Mutating a minibinder against a Bacillus adhesin

The target was an adhesin from Bacillus, possibly a single domain of the protein.

Target sequence: MTAKTKSGEINIQDHDSKYNLEASSTEGDIDITLSEKPQDAVITGQSAAGDVTIFNEENNNVTIGNGSKKISGKTAAGDVTIETR

The site lay at its N-terminal end, along strand residues 1–5 and 9–13, the loop between them, and D14, H15 and L21 beyond. All structures and binding effects described here were computed, not observed.

Starting 93-residue binder: SLSEAEKAALMEKLQKEAVAEFEAKAKAKKVTNVKVEVRKDKNGNPVLKVTITNQKGIKSILIVDVIDGDKIIVLIVLKFNDGSEITVLKVHH

Structure prediction before any mutation:
């Protein structure tokens, strides 16, 4: 699944971490909630001017297992938050 | 030409109209896992917020809301894995 905005906010809930997800914005915040912690994914966040939080830590790249799935949030001015439920 | 206040008011009007049309089309297709709503950002500017409560059947969503001179555009495109889509376009000028 992909989600893209320019100024809009993206809120993705209950994402099954066994599937790829790419969310991007120019100025909006991106909030991604996974249904459970993934066992085989690379999780990335990127913001030029905002904060990136992955699993309650200030981090922008987490690899779990072999990293076969990609879960990413990218913005320029907004915040990226990727959490488990 | 339009003032900044007039452009903001027109943008918010078009955003509300786009959300209303999106909701009507989503209801007609029995789509319950995607919501679009008008919000204010931290500077008080109107923006669209998309909430996806689960990803089942969704291929992609694109939301564009821009002001280009006196032209104002709001576009919402939701695509499903089965090849169907919901498209809403509002334009001033």
């Amino acid at each position: 699944m992909t989600a893209k905005t320019k100024s809009g906010e993206i809120n993705i809930q209950d994402h099954d971490s066994k599937y790829n997800l790419e969310a991007s914005s120019t100025e909006g915040d991106i909030d991604i909630t996974l249904s459970e912690k993934p066992q085989d994914a690379v999780i990335t966040g990127q913001s030029a001017a905002g904060d990136v939080t992955i699993f309650n830590e200030e981090n922008n790249n987490v690899t779990i297992g072999n990293g076969s799935k990609k879960i990413s949030g990218k913005t320029a001015a907004g915040d990226v938050t990727i959490e488990t439920r | 030409s339009l003032s900044e206040a007039e452009k903001a008011a027109l943008m918010e009007k078009l955003q509300k109209e786009a959300v209303a049309e999106f909701e009507a089309k989503a209801k007609a297709k029995k789509v319950t896992n995607v919501k679009v709503e008008v919000r204010k950002d931290k500077n008080g500017n109107p923006v669209l917020k998309v909430t996806i409560t689960n990803q089942k059947g969704i291929k992609s969503i694109l939301i564009v809301d821009v002001i280009d001179g006196d032209k104002i555009i709001v576009l919402i495109v939701l695509k499903f894995n089965d090849g169907s889509e919901i498209t809403v376009l509002k334009v001033h000028h």

The binder's second strand paired through backbone hydrogen bonds with target E9, N11 and Q13, and its third strand with target T2, K4 and K6. Every mutation was made in the binder, and each trial was compared with the working design, the best up to that point.

Trial 1 made K49L and D65T, and ranked worse. The lysine had lain against target E9 and N11, whereas leucine reached only E9 and offered no complementary charge. Position 65 stayed marginal. New hydrogen bonds to target Q13 evidently did not compensate.

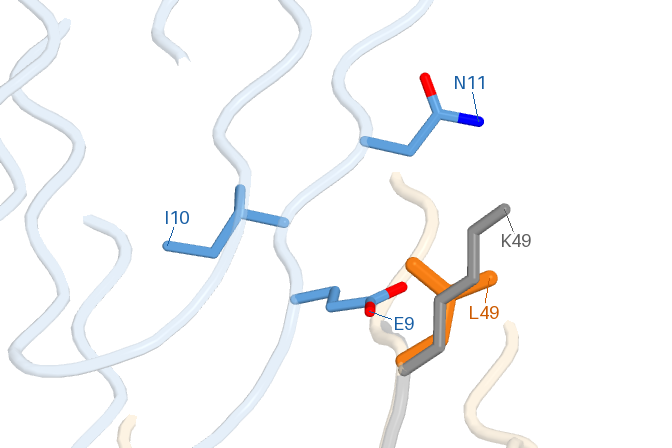
K49L near target E9, I10 and N11, with the old side chain gray, the new one orange and target residues blue. These views use one predicted model apiece and draw its polar contacts as dashes; the discussion ignores those that don't recur across predictions.

With L48Y and I52R in trial 2, the binder was far less likely to bind, by the model, and could not be placed reliably. Both original residues had paired with the target backbone, and I52 also touched target M1. The larger replacements may have crowded the paired strands.

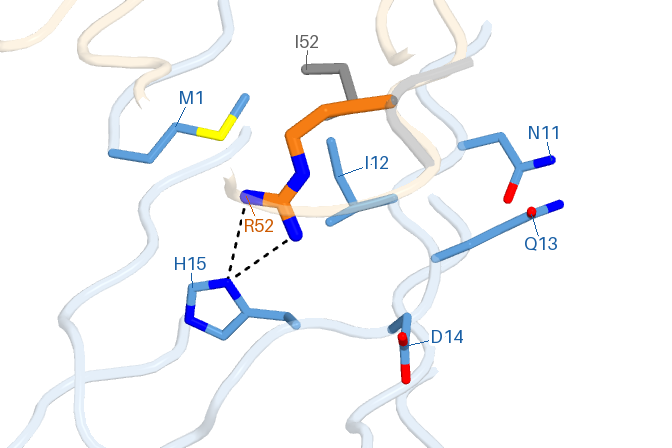
I52R with target M1 and N11 through H15.

Trial 3, K59Q and I61K, ranked far worse and gave no dependable complex. Both positions had bonded to the backbone of target T2, and I61 also rested against target A3. A charge in that nonpolar contact was a plausible cause, though it was not tested alone.

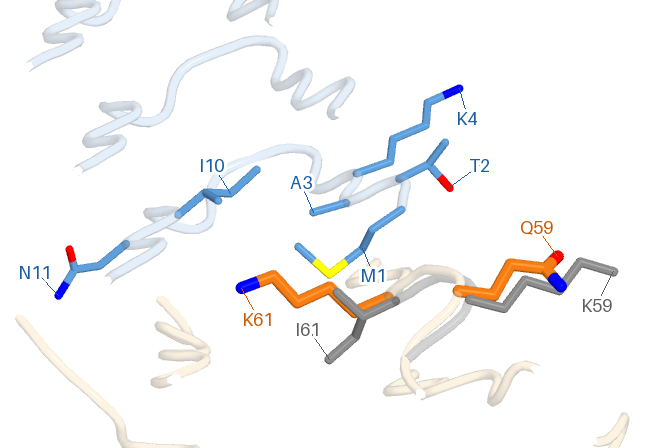
I61K and K59Q laid onto the earlier design's pose, with target M1 through K4, I10 and N11.

In trial 4, V50I and I52Y made the modelled interface deteriorate sharply. The backbone bonds survived and tyrosine reached target I12, but position 50 lost target I10 and binder T51 lost its packing against target N11. The added bulk may have kept the strands from seating closely.

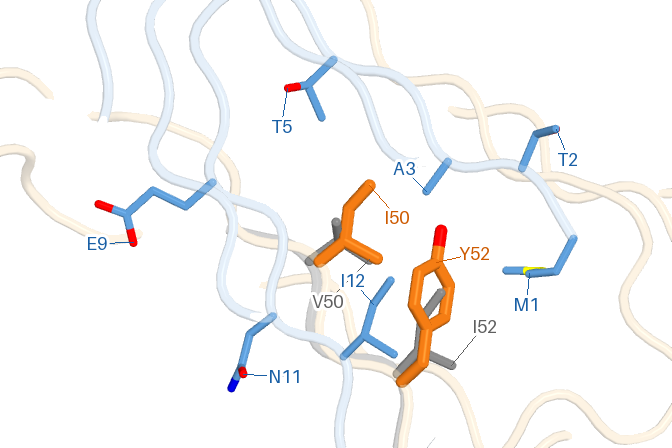
I52Y and V50I among target M1, T2, A3, T5, E9, N11 and I12.

Trial 5 combined Q55D and L62E, ranked better, and became the working design. Aspartate kept the loop's contacts with target M1 and H15, including the hydrogen bond to H15, and glutamate lay against target K4 as leucine had. Acidic groups could suit both the histidine and the lysine, although no salt bridge appeared and neither mutation was isolated.

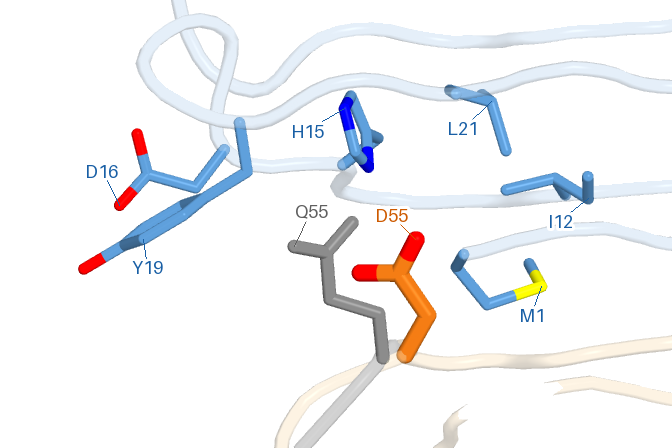
Q55D with target M1, I12, H15, D16, Y19 and L21.

E12M and I58L left the ranking about level in trial 6 and were not kept. Position 12, in the binder's first helix, had no steady target contact either way. Leucine at 58 only grazed target M1, where isoleucine had made firmer contact, with no evident cost.

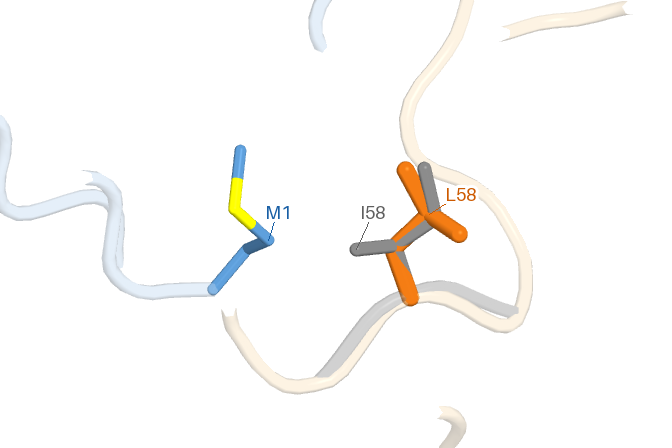
I58L beside target M1.

Trial 7, R39K and V66G, also ranked about the same and was set aside. Position 39 made no lasting contact with the target. Glycine gave up most of the valine's contact with target K6, suggesting that it contributed little.

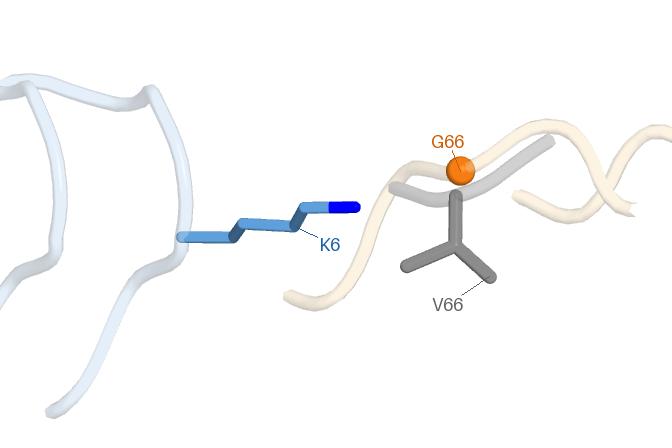
V66G beside target K6.

Trial 8 tried A28E and V66K, and the modelled interface was essentially unchanged, so the working design stood. Helix position 28 stayed uninvolved, and lysine at 66 just brushed target K6, again implying a tolerant position.

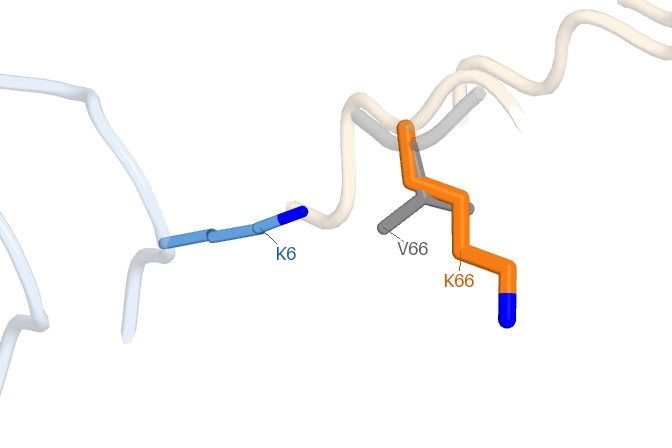
V66K beside target K6.

With Q15M and V50S in trial 9, the modelled interface improved, and both were carried forward. Serine traded the valine's contact with target I10 for an extra hydrogen bond to the backbone of target E9. In the binder's loop, N54 gained a backbone bond to target Q13, and K56 a salt bridge to target D16. Helix residue 15 had no steady contact, but an indirect contribution could not be excluded.

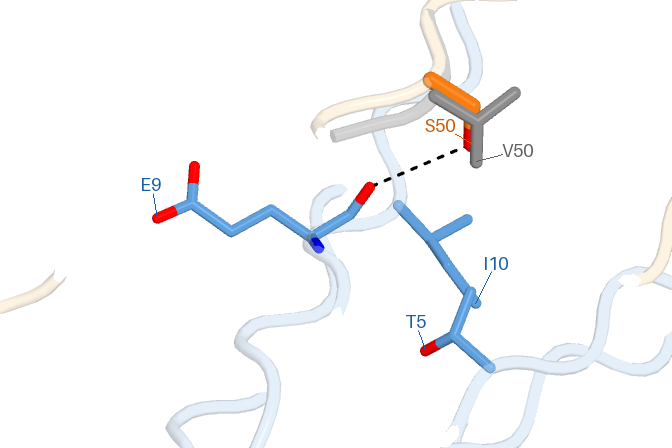
V50S with target T5, E9 and I10.

Trial 10 introduced L48N and S60Q and ranked worse. Position 48 kept its backbone bond to target E9, but glutamine made only slight contact with target T2, where serine had fitted closely. The S50 side-chain bond and the K56 salt bridge also disappeared.

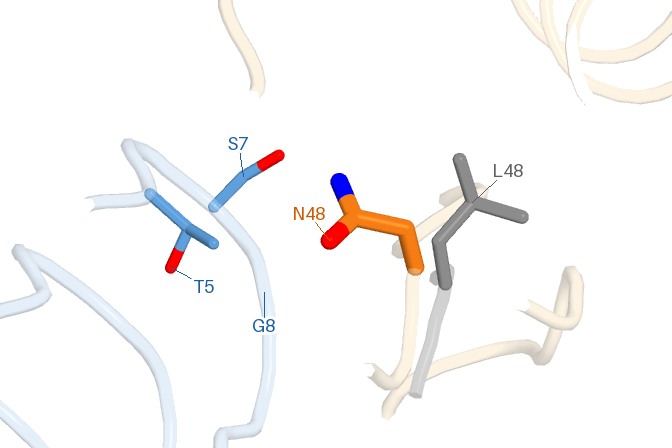
L48N near target T5, S7 and G8.

S60A and E62D in trial 11 made the binder less likely to bind, by the model. Alanine also loosened the contact with target T2, so the serine hydroxyl may have suited that polar neighbor. Position 62 touched target K4 only lightly before and after.

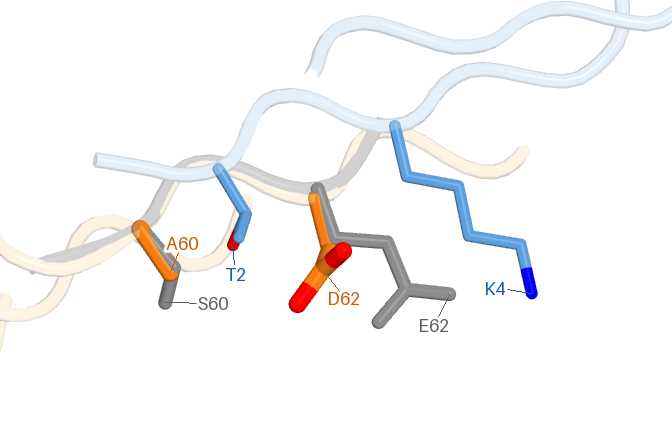
S60A and E62D with target T2 and K4.

The modelled interface deteriorated with L48M and D55S in trial 12. Both positions kept their contacts, including the hydrogen bond from 55 to target H15. However, the neighboring N54 and K56 let go of target Q13 and D16, so aspartate may have helped position the loop.

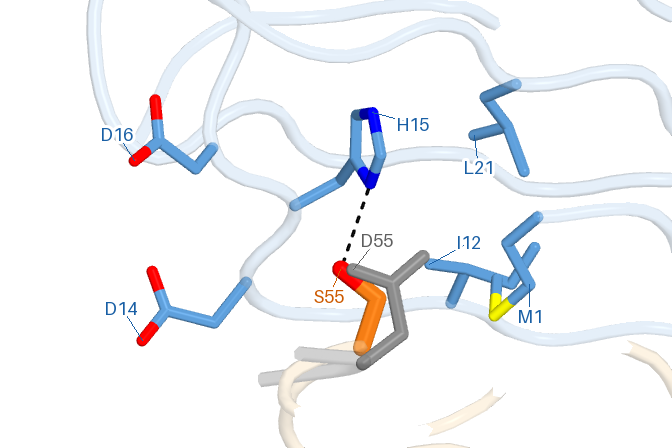
D55S with target M1, I12, D14, H15, D16 and L21.

Trial 13, K42R and I52V, ranked about level and was not adopted. Arginine formed a salt bridge with target D29, outside the main site, while binder I63 lost its backbone bond to target K6. Valine preserved the isoleucine's contacts, suggesting that a compact branched residue sufficed at 52.

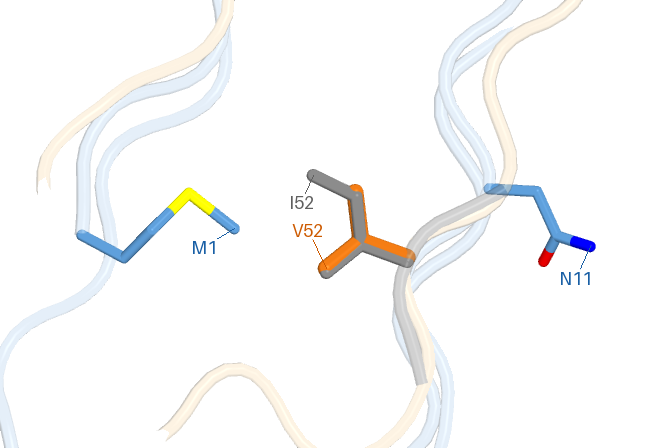
I52V with target M1 and N11.

Trial 14 paired K59N with I63S and ranked far worse. Both kept their backbone bonds, but serine lost the isoleucine's packing against target T5, and contacts from S50, N54 and K56 fell away. The strand pairing may have needed nonpolar support at 63.

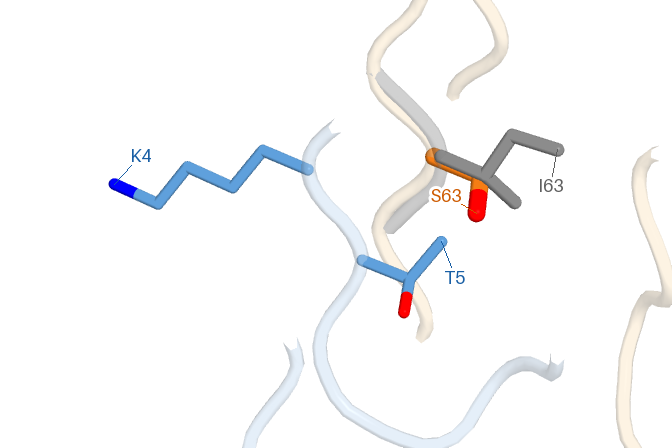
I63S with target K4 and T5.

L48I and S50N made little difference to the ranking in trial 15, and neither was retained. Isoleucine maintained the backbone bond to target E9, and asparagine reproduced the serine's hydrogen bonds.

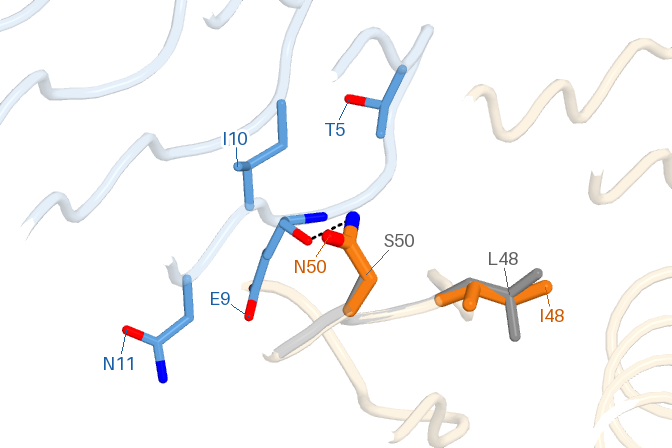
S50N and L48I with target T5, E9, I10 and N11.

With L48K and I61V in trial 16, the binder was much less likely to bind, by the model. Position 48 still bonded to target E9, but the shorter valine no longer reached target A3. Along the same strand, I63 and D65 lost hydrogen bonds to target K6 and S7. Either the lost packing or the new charge could have been responsible.

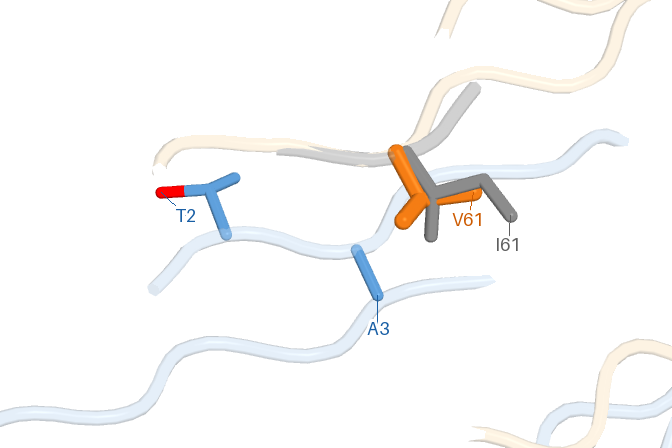
I61V with target T2 and A3.

Trial 17, T51N and E62D, ranked far worse. Asparagine kept the threonine's hydrogen bond to target N11 but not its packing, and S50, N54 and K56 lost contacts. Threonine's branched shape favors strands, which may have mattered. Aspartate again only skimmed target K4, yet both trials containing E62D fared worse, so it may have shared the blame.

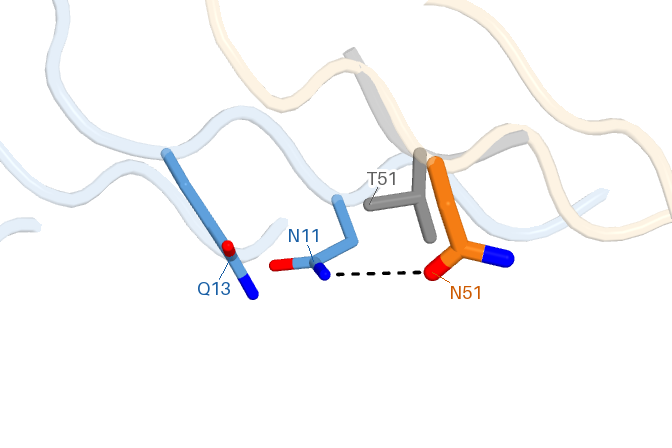
T51N with target N11 and Q13.

In trial 18, S50V and N54R improved the modelled interface and were kept. Valine recovered the contact with target I10 in place of the serine's extra hydrogen bond. Arginine retained the backbone bond to target Q13 and added a salt bridge to target D14, while K56 released target D16. Since position 50 had now changed in both directions within improving pairs, neither valine nor serine was shown to be preferable.

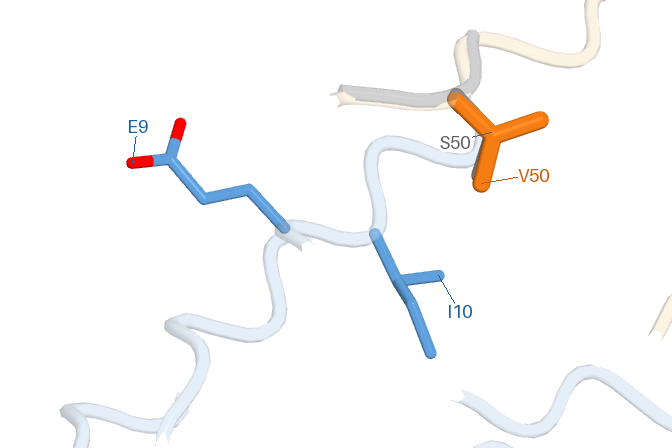
S50V with target E9 and I10.

This was the best design overall. It differed from the start by Q15M, N54R, Q55D and L62E, ranked far better, and had a confidently predicted interface.

Final binder: SLSEAEKAALMEKLMKEAVAEFEAKAKAKKVTNVKVEVRKDKNGNPVLKVTITRDKGIKSIEIVDVIDGDKIIVLIVLKFNDGSEITVLKVHH

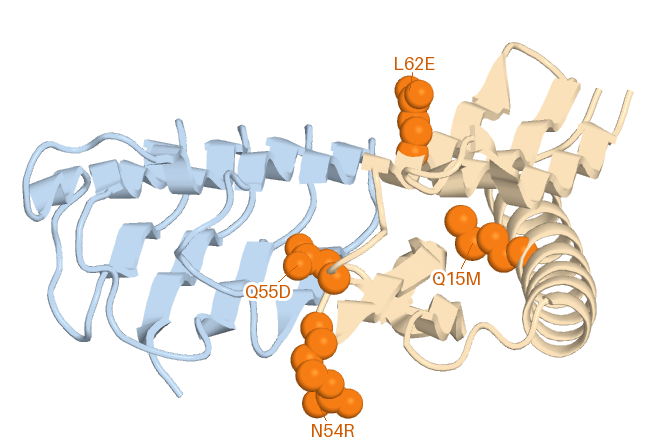
The final complex, with the target pale blue, the binder pale orange and side chains that differ from the start as orange spheres.

For this target, the predictions favored two binder strands paired with its backbone: positions 48, 50 and 52 along target 9–13, and 59, 61 and 63 along target 2–6. The favored side chains, inferred from paired mutations, were isoleucine at 61 and 63 against target A3 and T5, isoleucine or valine at 52 against target M1, and leucine or isoleucine at 48. Position 50 accepted valine, serine or asparagine, and 66 was tolerant.

Polar target residues were best matched by binder K49 at E9, T51 at N11, R54 at D14, D55 at H15, S60 at T2 and E62 at K4. The predictions argued against bulky residues at 52, aromatic or charged ones at 48, and shorter or polar ones at 61 and 63. Designs often ranked worse with their backbone bonds intact, so the side-chain fit around those bonds appeared to matter as well.